A binder for this site on an Arthrobacter HTH merR-type domain-containing protein has to cover exposed leucine and tyrosine side chains while accommodating the charged residues and polar loops around them. All structures and effects on binding described here are computed, not measured, and reflect how a structure prediction model rates each interface.

Target sequence: MKIGDLAEATGVSTRLLRYYEEQGLLHPDRSANGYRSYPYGAVEIVKQIRALLHAGLPTEVIRCALPCLDGHHIDVSEEPDGPLATRLREEVANIDERIRSLTRHRNMISEYLAPLNHPRASSKLSGPVRDLP

Starting minibinder, 74 residues: SSNGFTEASFALQFLAYLDEGGTDPEEFLRRIRLVSDASPAELIEYARATIAELDLSDDDAELLRRFIRAVRRQ

A model of the two together, with the target as the first chain:
């Protein structure tokens, strides 16, 4: 398929697909007339890149996590203490910390809102808070 | 930032935001904060590098200049 077909199938613009190539995330072939050519498996690869970008993974981590298009597949389970597995564990830990920070912020906002949801109980919120059955 | 979020990571996020029809620099800043712990200074540097290195339309470049102003207001 050509770049325009891939863009239509994935919802990713041709500008962004070319940038994926520049960043080493996507490896098109060249047709006889010099246009970019992609196997149908590229649709799934682009969807995976989009999902990993949405999760906030850095470009280098995405590049290491994606399957090889030439049939060479790096299996993290074969090198559980290798550099790829180590990098992925670091990214999980970073994501977990961001989740904890957002949760603390959400909880703080919820504490400020609690008096508005329970007007009679809110008069006592400045002291110890008790749940009543 | 220490998590490896780079100029390339920022540019990828920006181009994806544009693909979604994004036009609001404060919305983009909120999205970046969900995926990056980069400092305000780093975000400004990344936005400037994206303007300098990508062939952006005038409107897209202006969106990043407005993003820079939004970062400075925080």
């Amino acid at each position: 398929m050509k770049i325009g077909d891939l863009a239509e199938a994935t919802g990713v613009s041709t500008r962004l697909l070319r940038y994926y190539e520049e960043q080493g995330l996507l490896h098109p072939d060249r047709s006889a007339n010099g246009y970019r050519s992609y196997p149908y498996g590229a649709v799934e690869i682009v969807k995976q890149i989009r999902a990993l970008l949405h999760a906030g993974l850095p470009t280098e981590v995405i590049r290491c996590a994606l399957p090889c298009l030439d049939g060479h597949h790096i299996d993290v389970s074969e090198e559980p203490d290798g550099p790829l597995a180590t990098r992925l564990r670091e990214e999980v830990a970073n994501i977990d910390e961001r989740i904890r920070s957002l949760t603390r912020h959400r909880n703080m906002i919820s504490e400020y809102l609690a008096p508005l949801n329970h007007p009679r109980a809110s008069s006592k919120l400045s002291g110890p808070v008790r749940d009543l059955p | 930032s220490s998590n490896g979020f780079t100029e390339a990571s920022f540019a990828l996020q920006f181009l994806a935001y544009l693909d979604e029809g994004g036009t609001d620099p404060e919305e983009f800043l909120r999205r970046i904060r969900l995926v990056s712990d980069a400092s305000p200074a780093e975000l400004i540097e990344y936005a400037r590098a994206t303007i300098a290195e990508l062939d952006l339309s005038d409107d897209d470049a202006e969106l990043l200049r407005r993003f820079i102003r939004a970062v400075r207001r925080q």

The starting binder meets the target mainly through its first helix. Each mutant is made from, and compared with, the working design, meaning the best one so far. All substitutions are in the binder.

Changing serine 9 to aspartate, in the first helix, is predicted to be beneficial. Serine only grazes target Pro58 and Thr59, whereas aspartate rests against the proline and hydrogen bonds to both the backbone and side chain of the threonine. These bonds probably anchor this part of the helix. The mutant becomes the working design.

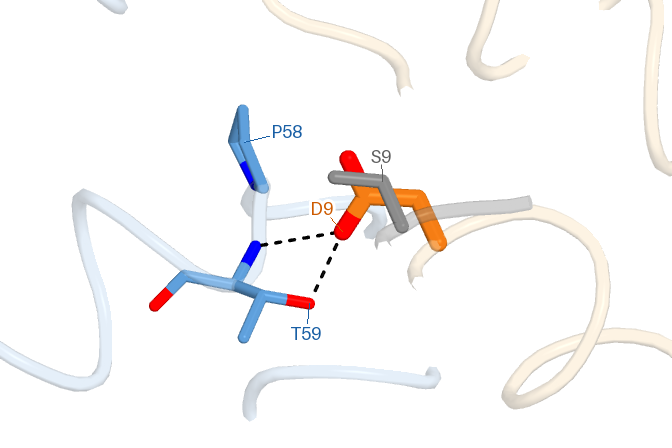
Serine 9 to aspartate beside target Pro58 and Thr59, with the old side chain gray, the new one orange and target residues blue. The close-ups each come from a single predicted structure, whose polar contacts are dashed; some don't hold up in repeat predictions, and the text doesn't count them.

Glutamate 20 to aspartate, farther along that helix, is predicted to be neutral. The shorter side chain trades a glancing contact with target His54 for a salt bridge to target Arg50. The new ion pair brings no evident advantage, and Glu20 stays.

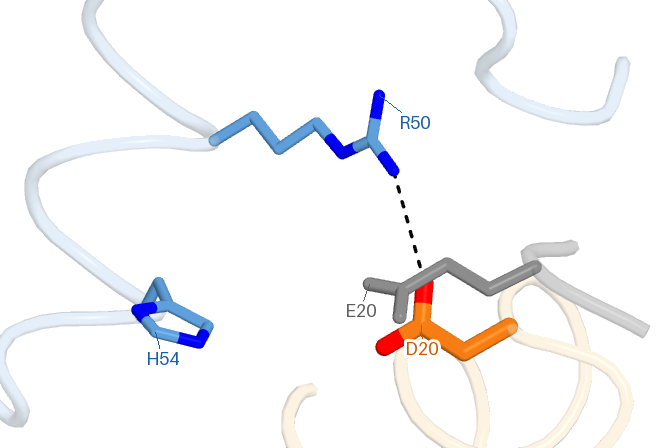
Glutamate 20 to aspartate, with target Arg50 and His54.

Glutamate 7 to glutamine scores level with the working design and is not kept. This first-helix glutamate has no stable partner on the target, and the amide merely brushes target Tyr19.

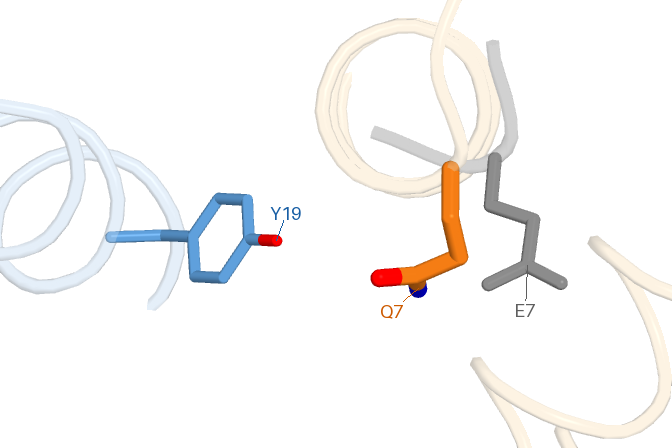
Glutamate 7 to glutamine, with target Tyr19.

Aspartate 9 to asparagine is predicted to be harmless. A hydrogen bond to the backbone of target Leu57 replaces the contacts with target Pro58 and Thr59, and binder Leu12 also loses its packing against that threonine. Negative charge therefore seems dispensable here. Asp9 is retained.

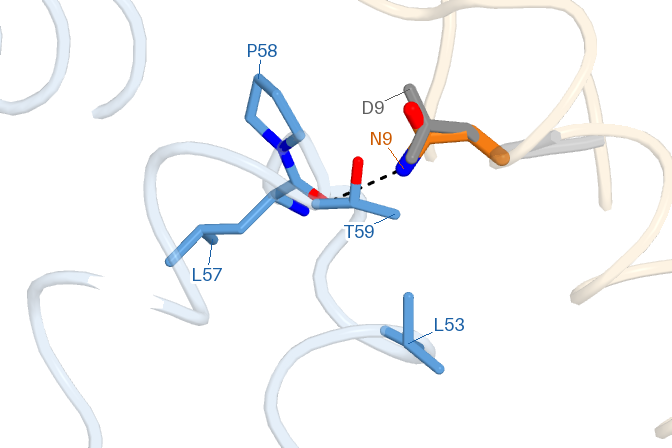
Aspartate 9 to asparagine, with target Leu53, Leu57, Pro58 and Thr59.

Leucine 15 to tryptophan, in the first helix, is predicted to be strongly deleterious. Leucine lies against target Arg15, Leu16 and Tyr19, and tryptophan loses the tyrosine. Binder Asp19 also loses its hydrogen bonds and packing with target Ser13, although binder Glu20 gains contact with target His54. The bulky ring may shift the helix out of place, and Leu15 stays.

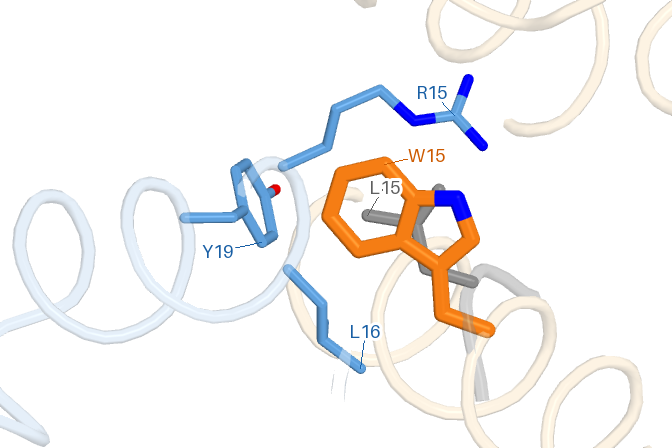
Leucine 15 to tryptophan, with target Arg15, Leu16 and Tyr19.

For aspartate 9 to threonine, the predicted effect is neutral. Threonine preserves the packing against target Pro58 and hydrogen bonding to target Thr59, now also through its own backbone. Again a compact, uncharged polar residue appears sufficient, but the working design is unchanged.

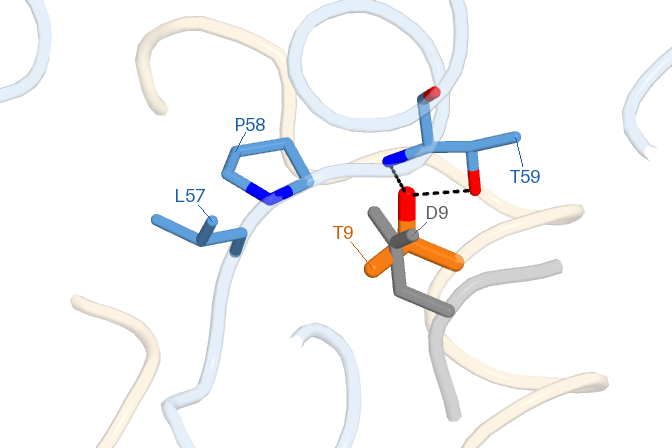
Aspartate 9 to threonine, with target Leu57, Pro58 and Thr59.

Leucine 56 to glutamine, in a binder loop, is predicted to be harmless but is not adopted. Both residues only skim target Arg15. Binder Glu53 comes near the like-charged target Glu22 without an apparent net cost.

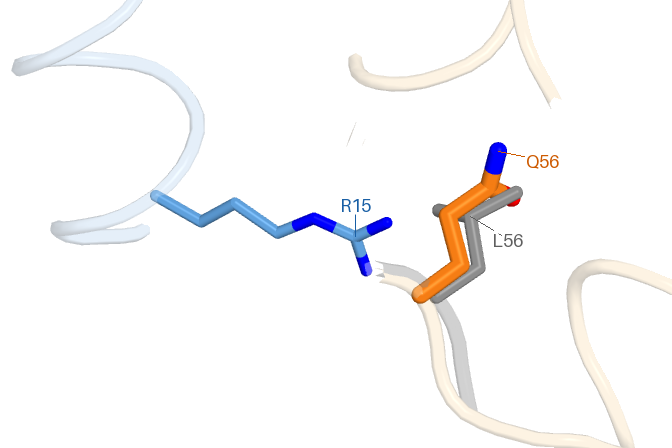
Leucine 56 to glutamine, with target Arg15.

Leucine 15 to isoleucine scores far below the working design and is dropped. The mutant cannot be placed reliably on the target, so its contacts offer no explanation. As the two residues are isomers, leucine's fit against target Arg15, Leu16 and Tyr19 may depend on shape, or on its greater preference for helices.

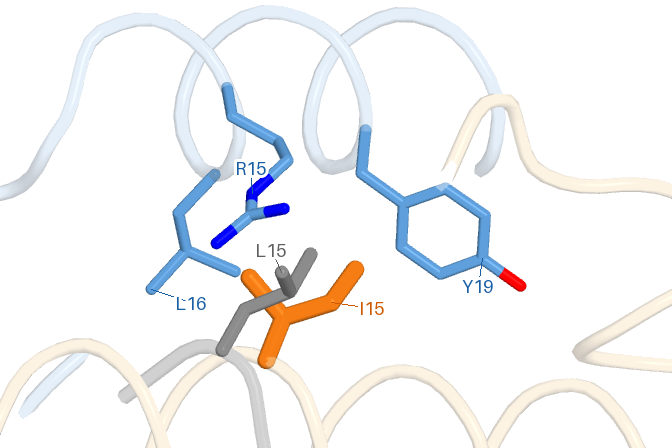
Leucine 15 to isoleucine, with target Arg15, Leu16 and Tyr19.

Glutamate 7 to leucine is predicted to be neutral. Like glutamine, leucine makes only marginal contact with target Tyr19, suggesting that this position lies too far out for hydrophobicity to help. Glu7 remains.

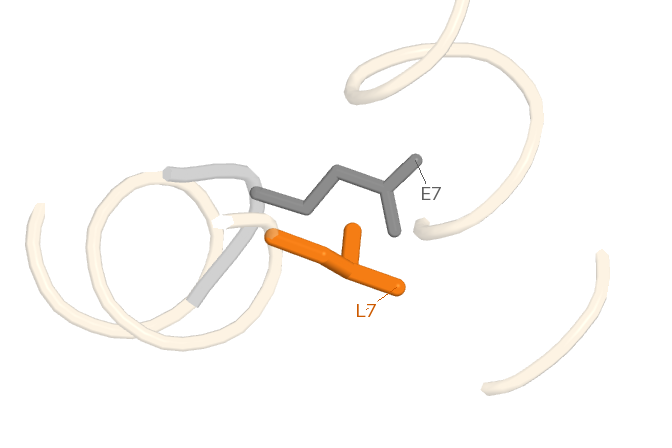
Glutamate 7 to leucine, with no target residue near enough to draw.

Asparagine 3 to serine, in the N-terminal loop, scores about the same as the working design and is set aside. Asparagine scarcely reaches target Arg98 and serine has no persistent contact, so little is lost.

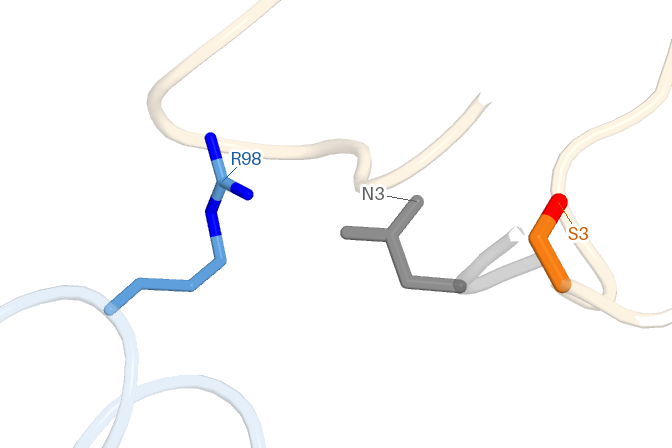
Asparagine 3 to serine, with target Arg98.

Together, valine 35 to glutamine in the second helix and aspartate 55 to glutamine in a loop are predicted to be harmless. Valine's packing against target Gly56 gives way to light contacts with target Leu53, His54, Gly56 and Arg98, while binder residue 55 stays at the fringe of target Arg15. Neither substitution is carried forward.

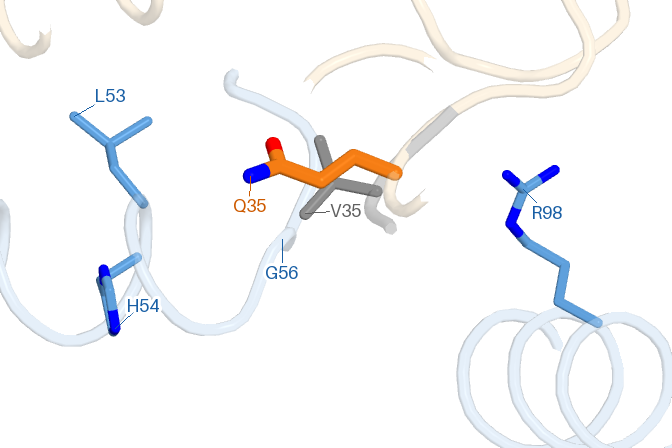
Valine 35 to glutamine, with target Leu53, His54, Gly56 and Arg98.

Aspartate 9 to tyrosine is predicted to be harmful. Tyrosine lies against target Leu53, Leu57 and Pro58 and hydrogen bonds to the backbone of target Gly56, giving up target Thr59. Asparagine also loses the threonine bonds without penalty, so the ring's bulk is the likelier cause. Asp9 stays.

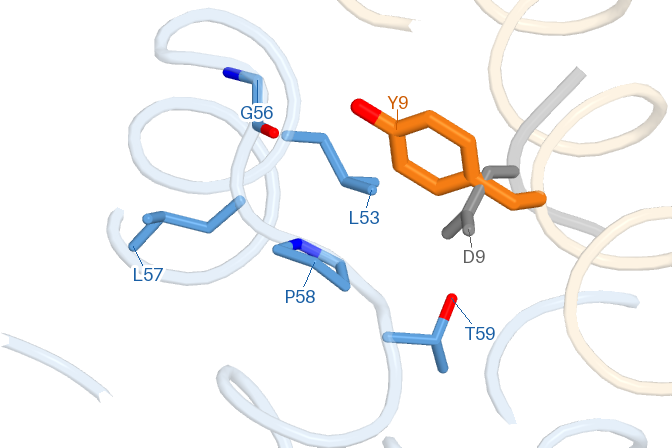
Aspartate 9 to tyrosine, with target Leu53, Gly56, Leu57, Pro58 and Thr59.

Leucine 12 to asparagine, in the first helix, is predicted to be highly deleterious and is discarded. Leucine nestles among target Tyr19, Tyr20, Leu53 and Thr59. Asparagine keeps Tyr19 and Leu53 and hydrogen bonds to Thr59, but loses Tyr20. That bond probably cannot repay the cost of putting an amide in a largely hydrophobic patch.

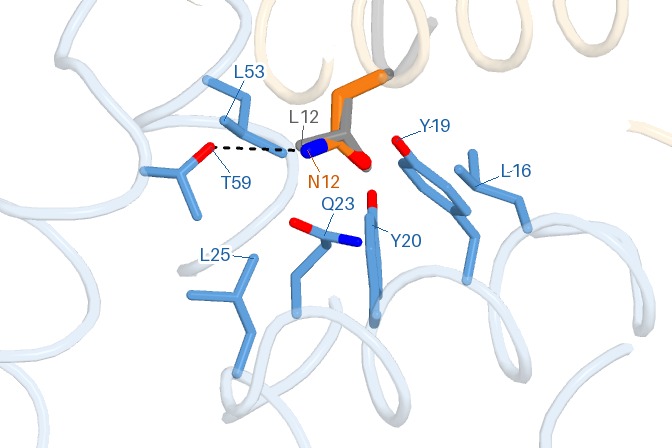
Leucine 12 to asparagine, with target residues including Tyr19, Tyr20, Leu53 and Thr59.

With aspartate 19 changed to arginine, also in the first helix, the mutant scores far below the working design. Aspartate hydrogen bonds to the backbone and side chain of target Ser13, while the mutant has no dependable modelled placement. Arginine plausibly suffers because it is long, cannot accept those bonds and brings positive charge near target Arg15. Asp19 is retained.

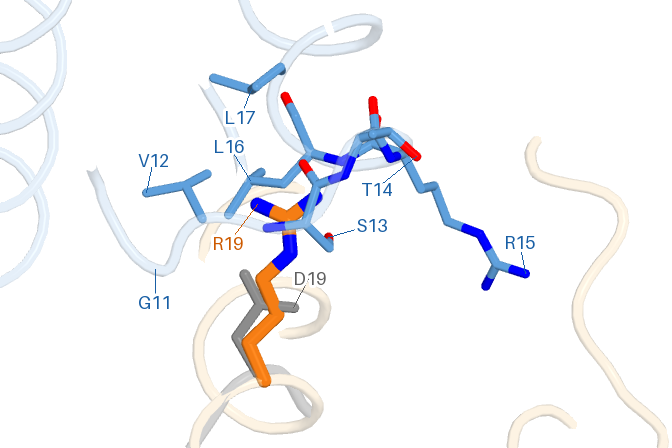
Aspartate 19 to arginine, overlaid on the earlier design's pose, with target residues including Ser13, Arg15 and Leu16.

Leucine 54 to phenylalanine, in a binder loop, is predicted to be helpful. Both side chains sit against target Tyr19, and the aromatic ring may cover it better. The gain comes even though binder Asp60 loses its salt bridge to target Arg15 and binder Glu53 approaches target Glu22. Phe54 joins Asp9 in the working design.

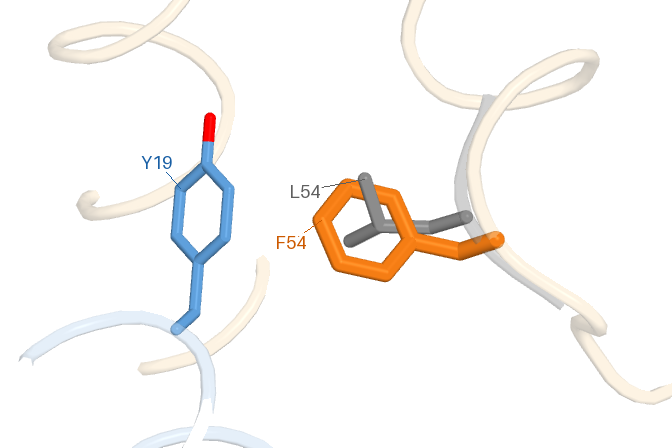
Leucine 54 to phenylalanine, with target Tyr19.

A mutant combining alanine 16 to glycine in the first helix with aspartate 60 to glutamate in the fourth scores above the working design. Binder residue 16 only grazes target Leu16 in either form, while Glu60 restores the salt bridge to target Arg15. Glutamate's extra reach is a plausible explanation, but neither substitution is tested alone. Both are carried forward.

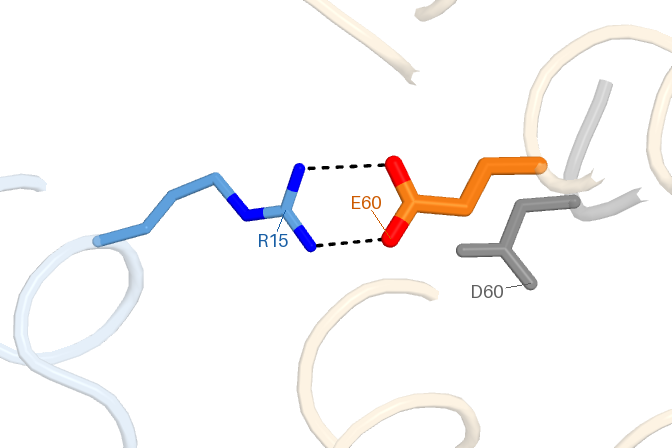
Aspartate 60 to glutamate, with target Arg15.

On this new background, glutamate 20 to aspartate is again predicted to be neutral. The same salt bridge to target Arg50 replaces the faint contact with target His54, perhaps too exposed to water to add much. Glu20 stays.

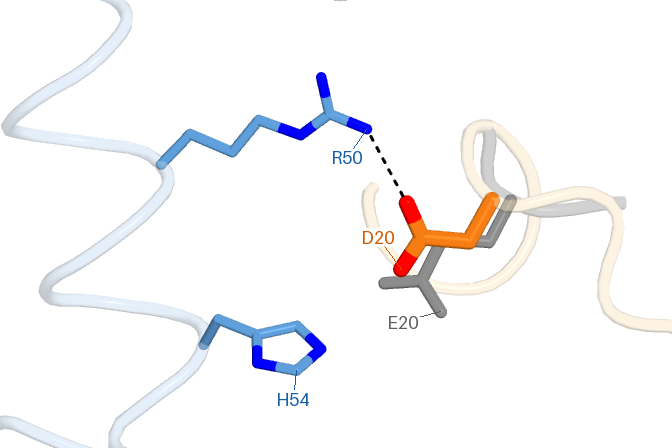
Glutamate 20 to aspartate, with target Arg50 and His54.

Alanine 8 to aspartate and alanine 11 to glutamine, both in the first helix, are jointly predicted to be deleterious. The positions keep their packing against target Gln23 and Tyr19, respectively, and each gains a hydrogen bond to that tyrosine. Binder Glu53 also moves clear of target Glu22. These contacts do not explain the decline, though stripping water from larger polar groups may be costly. Neither substitution can be blamed alone, and both alanines remain.

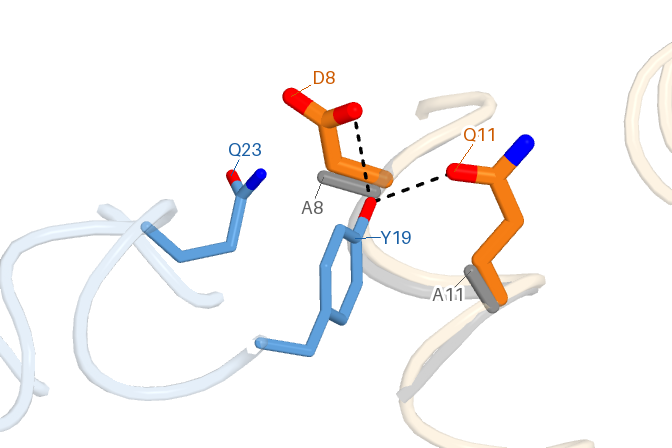
Alanine 8 to aspartate and alanine 11 to glutamine, with target Tyr19 and Gln23.

Glutamate 60 to leucine is predicted to be harmful and is not kept. The salt bridge to target Arg15 gives way to a slight touch. This supports a role for the ion pair in the working design, although it does not show what binder Gly16 contributes.

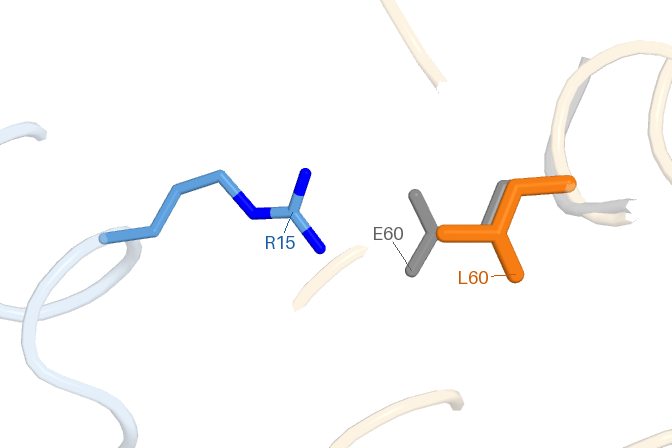
Glutamate 60 to leucine, with target Arg15.

The best design overall carries serine 9 to aspartate, alanine 16 to glycine, leucine 54 to phenylalanine and aspartate 60 to glutamate. It scores far above the starting binder, and its interface is predicted with confidence.

Final sequence: SSNGFTEADFALQFLGYLDEGGTDPEEFLRRIRLVSDASPAELIEYARATIAEFDLSDDEAELLRRFIRAVRRQ

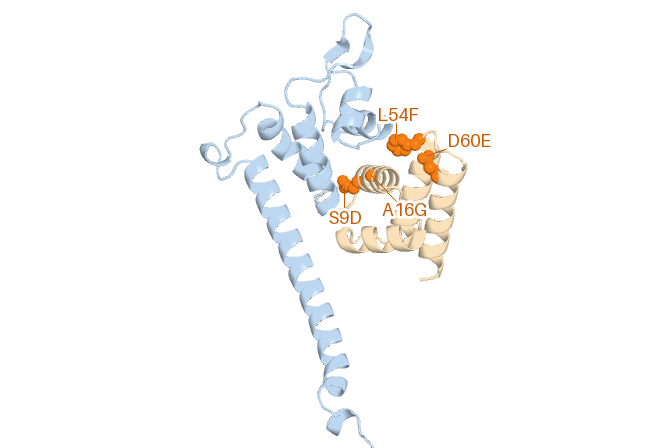
The final complex, with the target pale blue, the binder pale orange and side chains that differ from the start as orange spheres.

Against this target, the predictions favor a helix with a closely fitted hydrophobic center and polar anchors on either side. Binder Leu12 and Leu15 form the center around target Tyr19, and binder Asp19 holds target Ser13. Binder position 9 suits a compact polar residue larger than serine, whether aspartate, asparagine or threonine, beside target residues 57 to 59. Beyond that helix, they favor phenylalanine at binder position 54 against target Tyr19, and glutamate at 60 paired with target Arg15, adopted together with glycine at 16.

The substitutions tried at binder positions 3, 7, 20, 35, 55 and 56 make little predicted difference, even when one adds a salt bridge. The predictions argue against tyrosine at 9, asparagine at 12, tryptophan or isoleucine at 15, charge reversal at 19, leucine at 60, and replacing both alanines at 8 and 11 with larger polar residues.